Minibinder variants against a Bradyrhizobium DUF86 protein

The target was a DUF86 domain-containing protein from Bradyrhizobium, possibly a single domain of it. Its site was mostly helical, with small hydrophobic side chains bordered by polar and charged ones.

Target sequence: MPSDRIDGTLRDILHHIDLAAEFAGTADRQAFAADLRAVYAVTRCLEIISEASRRLPEKLKERHPAIAWRQMAAAGNVYRHNYEDVAAHLVWETVQQALPALRAVVEEEIARLQS

Starting 87-residue minibinder: QTMLEMLLEELQKGPKDKEEAEMIWIYLGNYYIGNMSPAVAELFRRLQAAVDSDEDEVSEEEHQKNIALLEIVVEENRARRAAEAAQ

Predicted structure:
């Protein structure tokens, strides 16, 4: 069913948002960028989130214009190919600045499917 | 050193390739979408055009415009931070 596919996609995103936060831990940006294991683990979470976001329906995205959907969809390739110092800093900033808002949207949309 | 300052330094080092434009475009979208100053909005538009282009590089003229706009965005951010610290 289409709604089951959307629900599964939303729950995948939610799971990987929470894993990314767990793997980033309490490190500040500089400490995170120096911790290659954390950088790789979080980067993989963001790649999964990026790919899953491309499967979400356009009408869902239109309800939430404050989420940078195009950038999220494009970012997976950047994350995978750029483990330079600047890219690691961008990964950390995404976890801190973008994922909380996305988490709230995902929870809202899961609740919407259950109502 | 802020993320915006790091991005400016990378852009000033000289690669004009699409990947740097894309990183800045991603950051601005994630942080500023829905609340863009005129300078942020113009930089975002130019970076999006570079991302949408088939060219692998940004022209020198566009690269210098992007640097000039990012400098303004950095200064806007510094002013905002200073005003918040004074409160």
């Amino acid at each position: 069913m289409p709604s089951d596919r959307i629900d599964g996609t939303l729950r995948d995103i939610l799971h990987h948002i929470d894993l990314a936060a767990e793997f980033a831990g309490t490190a500040d940006r500089q400490a995170f960028a120096a911790d290659l294991r954390a950088v790789y683990a979080v980067t993989r979470c963001l790649e999964i989130i990026s790919e899953a976001s491309r499967r979400l329906p356009e009408k869902l995205k239109e309800r939430h214009p404050a989420i940078a959907w195009r950038q999220m969809a494009a970012a997976g390739n950047v994350y995978r190919h750029n483990y330079e110092d600047v890219a690691a800093h961008l990964v950390w900033e995404t976890v801190q600045q973008a994922l909380p808002a996305l988490r709230a949207v995902v929870e809202e949309e899961i609740a919407r499917l259950q109502s | 050193q802020t993320m915006l300052e790091m991005l400016l330094e990378e852009l000033q080092k000289g690669p004009k390739d699409k990947e740097e434009a894309e990183m800045i475009w991603i950051y601005l979208g994630n942080y500023y979408i829905g609340n863009m100053s005129p300078a942020v909005a113009e930089l975002f538009r130019r970076l999006q055009a570079a991302v949408d282009s088939d060219e692998d590089e940004v022209s020198e003229e566009e690269h210098q415009k992007n640097i000039a706009l990012l400098e303004i965005v950095v200064e806007e951010n510094r002013a905002r931070r200073a005003a918040e610290a004074a409160q």

The binder's second helix lay across target Gln71, Ala74, Ala75, Val78 and Leu90, with its first helix beside Val86 and His89 and its third beside Arg70. Below, Arg29 and residues numbered 65 or higher are the target's; the rest are the binder's. All structures and binding outcomes here were computed, not measured. Each candidate was built on and compared with the baseline, the best design up to that point.

1. Phe44Tyr added a hydroxyl to a third-helix ring resting against target Gln71. The binder ended up with about the same predicted binding, and the baseline stayed. Tyr44 hydrogen-bonded to Gln71, apparently an even trade for the original packing.

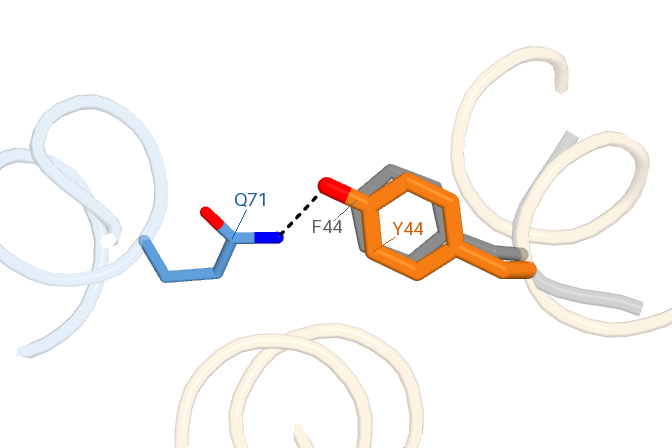
Phe44Tyr beside target Gln71, with the old side chain gray, the new one orange and the target blue. Dashes in these pictures mark polar contacts in a single prediction; the text follows the consensus of the predictions, so the two can differ.

2. Gln1Asn + Ile26Glu + Tyr27Phe altered the terminal residue, which had a backbone hydrogen bond with target Arg29, and the second helix, where Ile26 met Gln71, Ala75 and Val78 and Tyr27 met Leu90 and Glu93. With these changes, modelled binding was severely compromised. The binder could not be placed reliably. Burying a carboxylate at position 26 was a plausible cause, though not separable from the other changes.

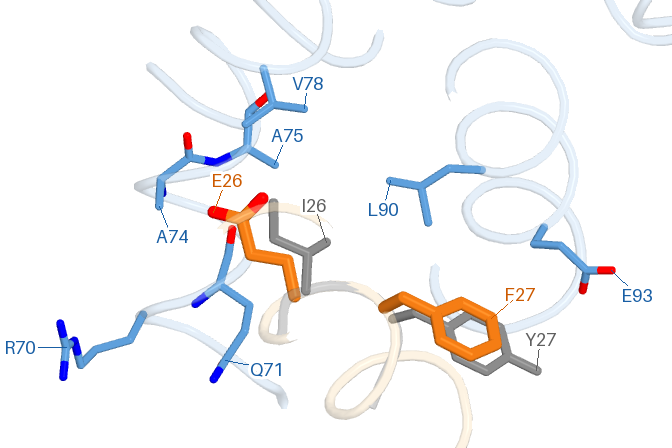
Ile26Glu + Tyr27Phe, overlaid on the earlier pose, near target Gln71, Val78, Leu90 and Glu93.

3. Ile26His changed only the isoleucine lying against target Gln71, Ala75 and Val78. The prediction for this pairing was strongly unfavorable. No dependable bound arrangement emerged, suggesting that this largely nonpolar patch could not accommodate a wider, polar ring.

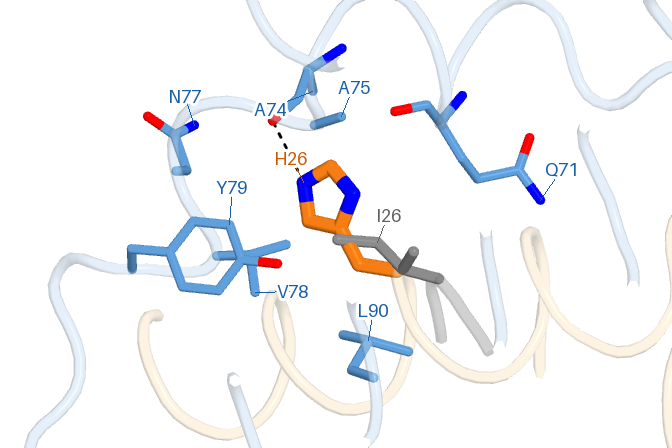
Ile26His among target Gln71, Ala74, Ala75, Val78 and Leu90.

4. Met3Asn + Ile26Gln + Ile33Glu replaced first-helix Met3, against target His89, Leu90 and Glu93; Ile26, on its central patch; and loop residue Ile33, against Ala66 and Ala68. The computed verdict was severe impairment. The binding geometry was uncertain, but every change exchanged a hydrophobic side chain for one costlier to remove from water, which probably contributed.

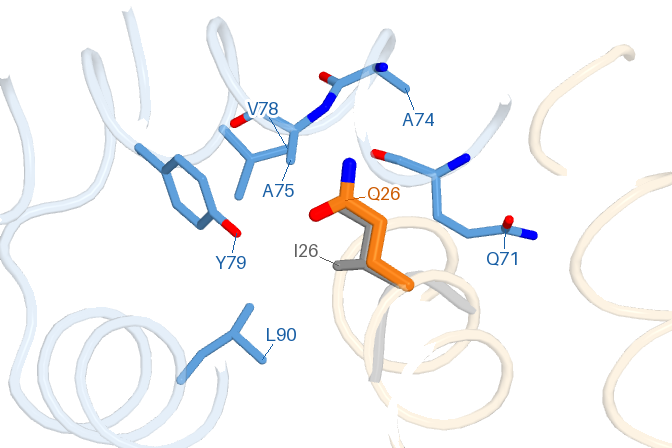
Ile26Gln, superimposed on the earlier pose, near target Gln71, Ala75 and Val78.

5. Tyr31Asn shortened a second-helix residue leaning on target Gln97. The model suggested higher affinity, and this became the baseline. Asn31 still met Gln97. Elsewhere, binder Asp17 gained packing and a hydrogen bond with Tyr83, and Glu19 reached Arg80, while Glu22 left Val78 and Trp25 left Ala74. The local contact did not explain the gain; perhaps removing the ring let the binder settle toward the Tyr83 loop.

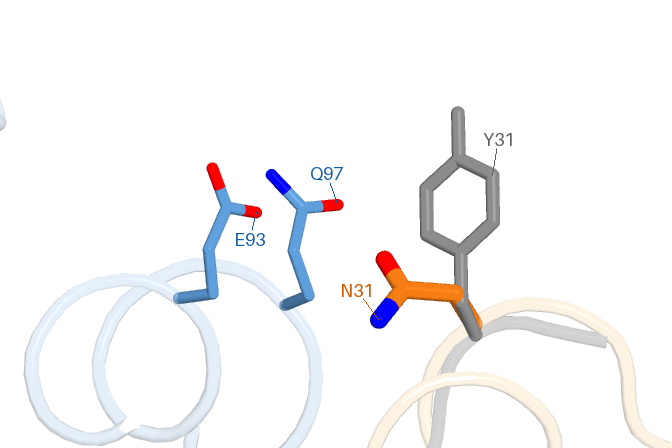
Tyr31Asn beside target Glu93 and Gln97.

6. Glu20Arg + Ile33Val + Asp52Leu changed residues that respectively touched target Tyr83, touched Ala68 and formed a salt bridge with Arg70. The binder ended up far worse in predicted binding. Arg20 paired with Glu84 and Val33 shifted to Ala66, but Leu52 only grazed Arg70, and binder Glu19 lost its salt bridge to Arg80. The new ion pair may not have repaid those lost.

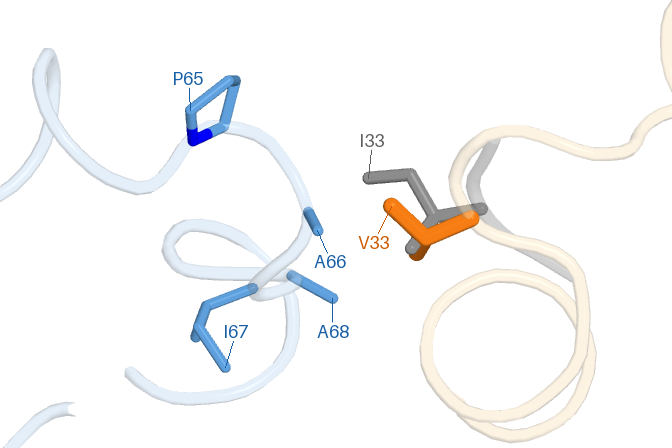
Ile33Val beside the target loop from Pro65 to Ala68.

7. Glu20Met + Glu22Leu + Gln48Glu replaced second-helix glutamates, one against target Tyr83 and the other salt-bridged to Arg80, and a third-helix glutamine by then only skimming Arg70 and Gln71. With these changes, modelled binding improved, and all were carried forward. Met20 stayed against Tyr83, Leu22 brushed Ala74 and Asn77, and Glu48 formed a salt bridge with Arg70. Binder Pro15 also reached Tyr83, and Glu19 hydrogen-bonded to Asn82. Another acid at Arg70 and greasier surroundings for Tyr83 could both have helped.

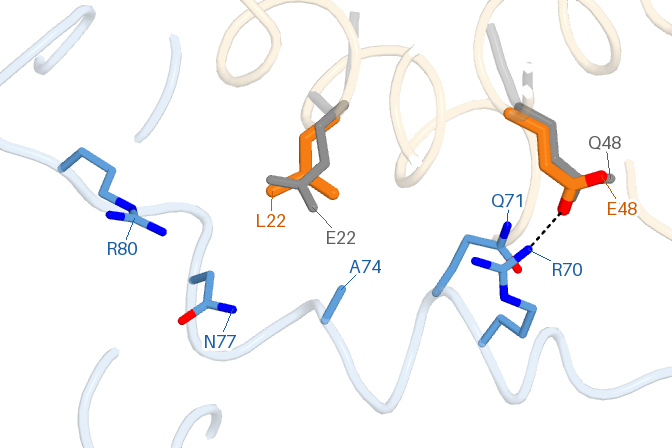
Gln48Glu + Glu22Leu with target Arg70, Gln71, Ala74, Asn77 and Arg80.

8. Gly29Tyr put a ring where the binder's second helix passed lightly over target Ala68 and Gln71. The computed effect was strongly unfavorable. Tyr29 lay against Ala68 and hydrogen-bonded to the Ala66 backbone. The first helix gained contacts around Val86, but binder Met3 lost Glu93, Glu19 lost Arg80 and Ile26 lost Ala74. The added bulk may have levered the binder out of its seat.

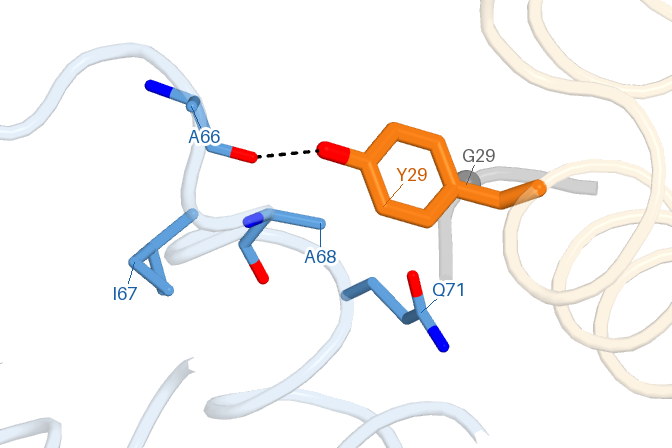
Gly29Tyr near target Ala66, Ile67, Ala68 and Gln71.

9. Met6Leu + Leu7Phe + Pro15Ala involved first-helix Met6, against target Val86 and His89; Leu7, just within reach of Val86; and loop residue Pro15, against Tyr83. The predicted verdict was improvement, making this the baseline. Leu6 and Ala15 kept those partners, while Phe7 engaged Val86 fully. Val78 passed from binder Ile26 to Met23, and Glu10 left Tyr83. Better coverage of Val86 was a reasonable explanation, although Phe7 was not tested alone.

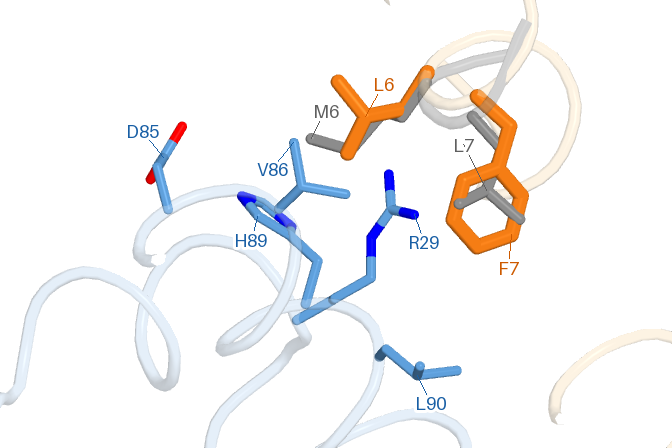
Met6Leu + Leu7Phe near target Val86, His89 and Leu90.

10. Ala15Leu + Ile26Arg + Glu48Arg changed the alanine against target Tyr83, the isoleucine now against Gln71, Ala74 and Leu90, and the glutamate paired with Arg70. The model suggested far lower affinity and gave no trustworthy docking. A charge buried at position 26 and repulsion between Arg48 and target Arg70 were both likely liabilities.

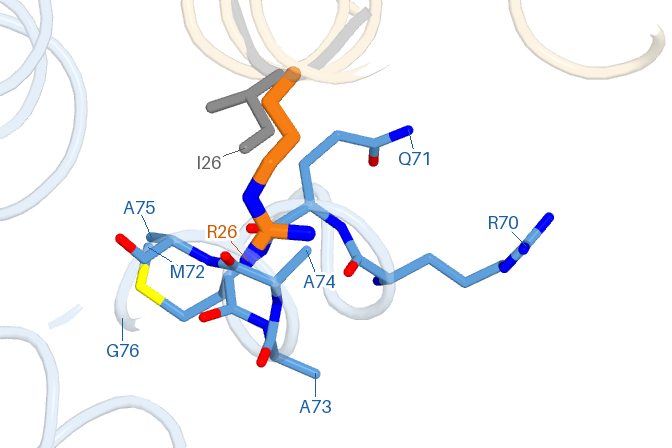
Ile26Arg, overlaid on the earlier pose, beside target Arg70 through Gly76.

11. Ile26Val trimmed a carbon from the side chain touching target Gln71, Ala74 and Leu90. Predicted binding ended up about as before, so the baseline kept isoleucine. Val26 nestled against Ala74, Ala75 and Val78. Set beside the histidine result, this suggested that a compact aliphatic group mattered more than its exact length.

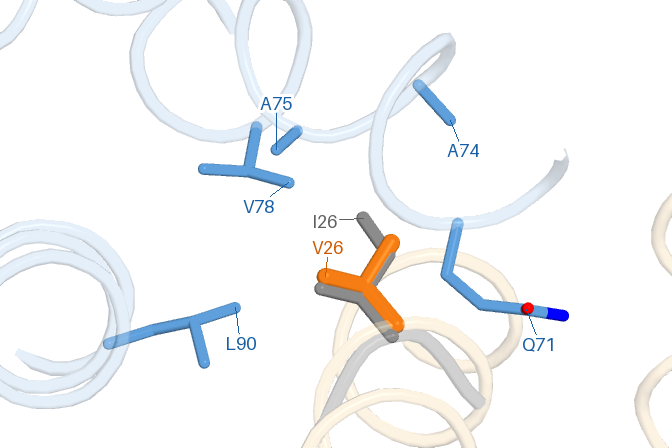
Ile26Val among target Gln71, Ala74, Ala75, Val78 and Leu90.

12. Ala15Ile + Asp17Pro + Met23Glu altered the loop residues holding target Tyr83 and a second-helix methionine spanning Val78, Tyr83, Val86, Ala87 and Leu90. With these changes, modelled binding was compromised. Neither Ile15 nor Pro17 kept a lasting contact, and Glu23 retained only Val78, Ala87 and Leu90. Releasing Tyr83, including its hydrogen bond, or pressing an acid against hydrophobic surface could have caused the decline.

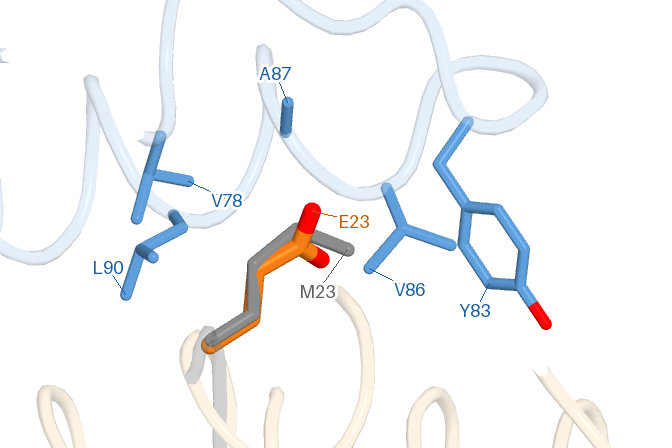
Met23Glu among target Val78, Tyr83, Val86, Ala87 and Leu90.

13. Thr2Ser removed a methyl from a loop residue in glancing contact with target Arg29. The prediction showed essentially no effect, and the baseline stayed. Ser2 was equally peripheral, so the methyl probably contributed little.

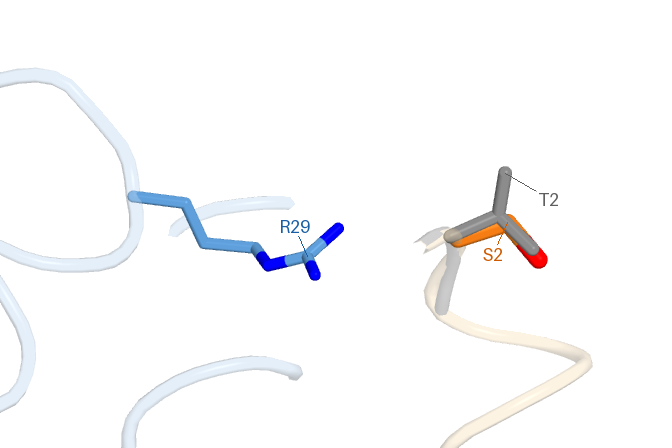
Thr2Ser beside target Arg29.

14. Gln1Thr + Phe7Asn + Asp52Ala changed the residues providing the backbone hydrogen bond with target Arg29, cover for Val86 and a salt bridge to Arg70. The computed verdict was severe impairment. Thr1 and Ala52 had no stable partners, and Asn7 scarcely reached Val86. New contacts from binder Met3 to Val86 and Leu22 to Asn77 apparently could not offset the combined losses.

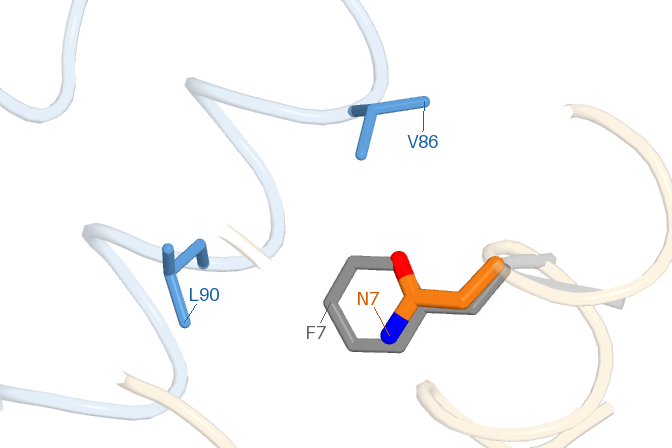
Phe7Asn near target Val86 and Leu90.

15. Glu19Leu + Asn30Trp + Phe44Asn replaced second-helix Glu19, against target His81, Asn82 and Tyr83; Asn30, against Ala98; and Phe44, against Gln71. The model suggested lower affinity. Leu19 met Arg80, Asn82 and Tyr83, and Trp30 spread across Gln71, Met72 and Ala98, while Asn44 hardly reached Gln71. Losing the ring at 44 or crowding at 30 might have been responsible, but the contacts did not settle it.

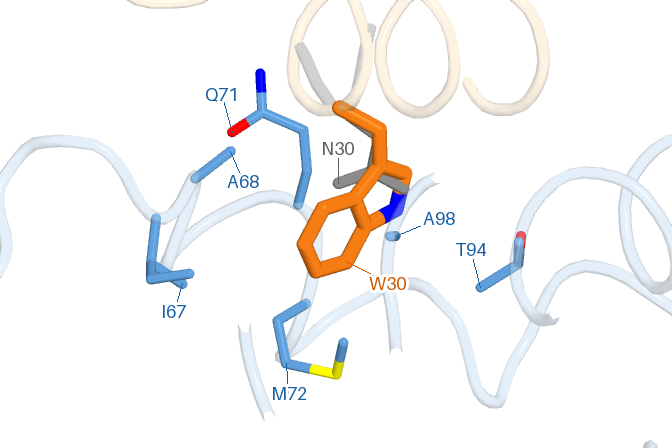
Asn30Trp near target Gln71, Met72 and Ala98.

16. Gln1Ile placed a hydrophobic side chain on the residue sharing a backbone hydrogen bond with target Arg29. Predicted binding ended up much the same, and the change was not kept. The bond persisted, as seemed reasonable for a main-chain interaction, although it had been absent from the candidate carrying Thr1.

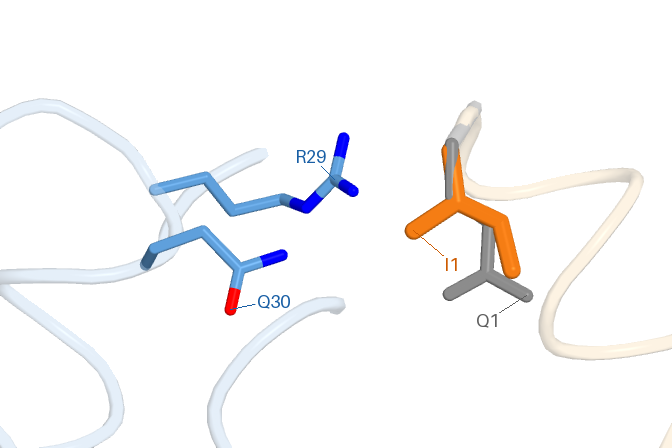
Gln1Ile beside target Arg29 and Gln30.

17. Leu6Tyr + Phe7Tyr + Phe44Leu changed the leucine against target Val86 and His89 and the rings against Val86 and Gln71. With these changes, modelled binding was badly compromised. Both tyrosines kept the old partners, and Tyr6 added a hydrogen bond to Asp85, but Leu44 only brushed Gln71. Binder Met3 lost Leu90 and gained Arg29, while Glu48 added packing against Arg70. Hydroxyls near hydrophobic surface or thinner cover of Gln71 may have hurt, though neither clearly explained so large a drop.

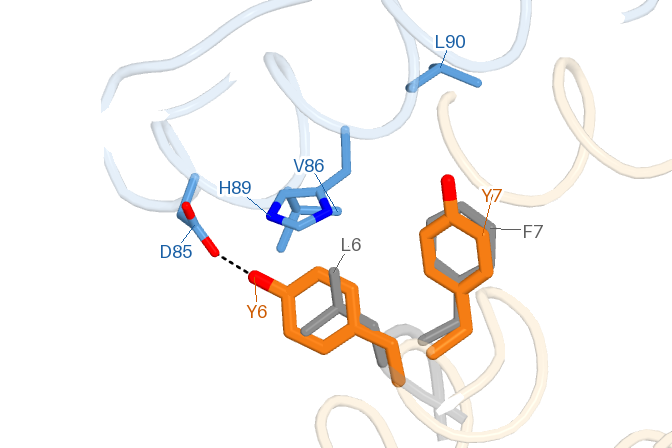
Leu6Tyr + Phe7Tyr with target Asp85, Val86, His89 and Leu90.

18. Met3Trp + Trp25Asp + Asn31Thr altered Met3, against target His89, Leu90 and Glu93; second-helix Trp25, against Arg70 and Gln71; and Asn31, by then only grazing Gln97. The predicted verdict was severe impairment. No reliable complex emerged, so overfilling position 3 and losing the broad indole surface at 25 remained conjectures.

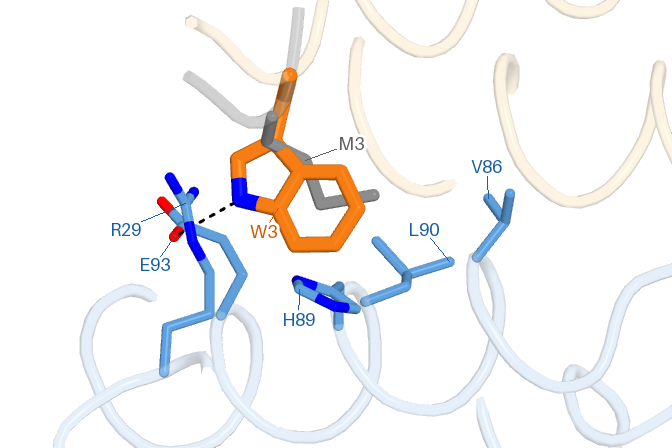
Met3Trp near target Arg29, Val86, His89, Leu90 and Glu93.

The best design overall was candidate 9, carrying Met6Leu + Leu7Phe + Pro15Ala + Glu20Met + Glu22Leu + Tyr31Asn + Gln48Glu. It was predicted to bind far better than the start, with a confidently modelled interface.

Final sequence: QTMLELFLEELQKGAKDKEMALMIWIYLGNNYIGNMSPAVAELFRRLEAAVDSDEDEVSEEEHQKNIALLEIVVEENRARRAAEAAQ

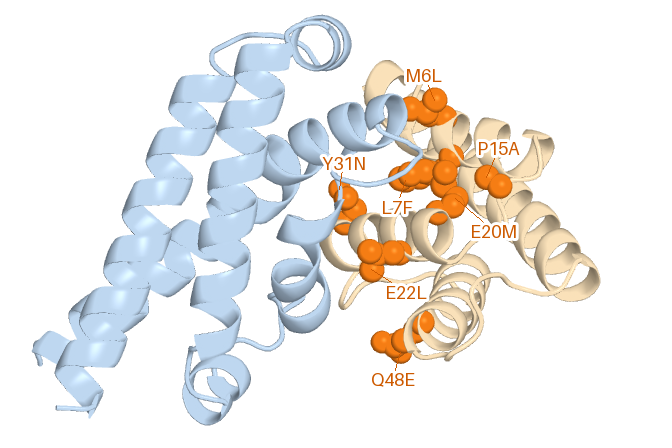
The whole final complex, with the target pale blue, the binder pale orange and side chains differing from the start as orange spheres.

Against this target, the predictions favored a hydrophobic center on the binder's second helix: isoleucine or valine at 26, Met23 across target Val78, Val86 and Leu90, and Trp25 and Tyr27 alongside. The best design extended that surface with Met3, Leu6 and Phe7 around target Val86 and His89, and surrounded Tyr83 with Ala15, Glu19, Met20 and a hydrogen-bonding Asp17. On the third helix, the predictions favored acids at 48 and 52 facing Arg70 and an aromatic ring at 44 against Gln71. Asparagine was preferred to tyrosine at 31, while positions 1 and 2 tolerated the single changes tried.

The clearest things to avoid were histidine at 26 and tyrosine in place of binder Gly29. Candidates with other polar or charged residues at 26, an acid at 23, a polar group at 7 or no acid at 52 also fared poorly in the predictions, although that evidence, like most of the preferences above, came from changes made together.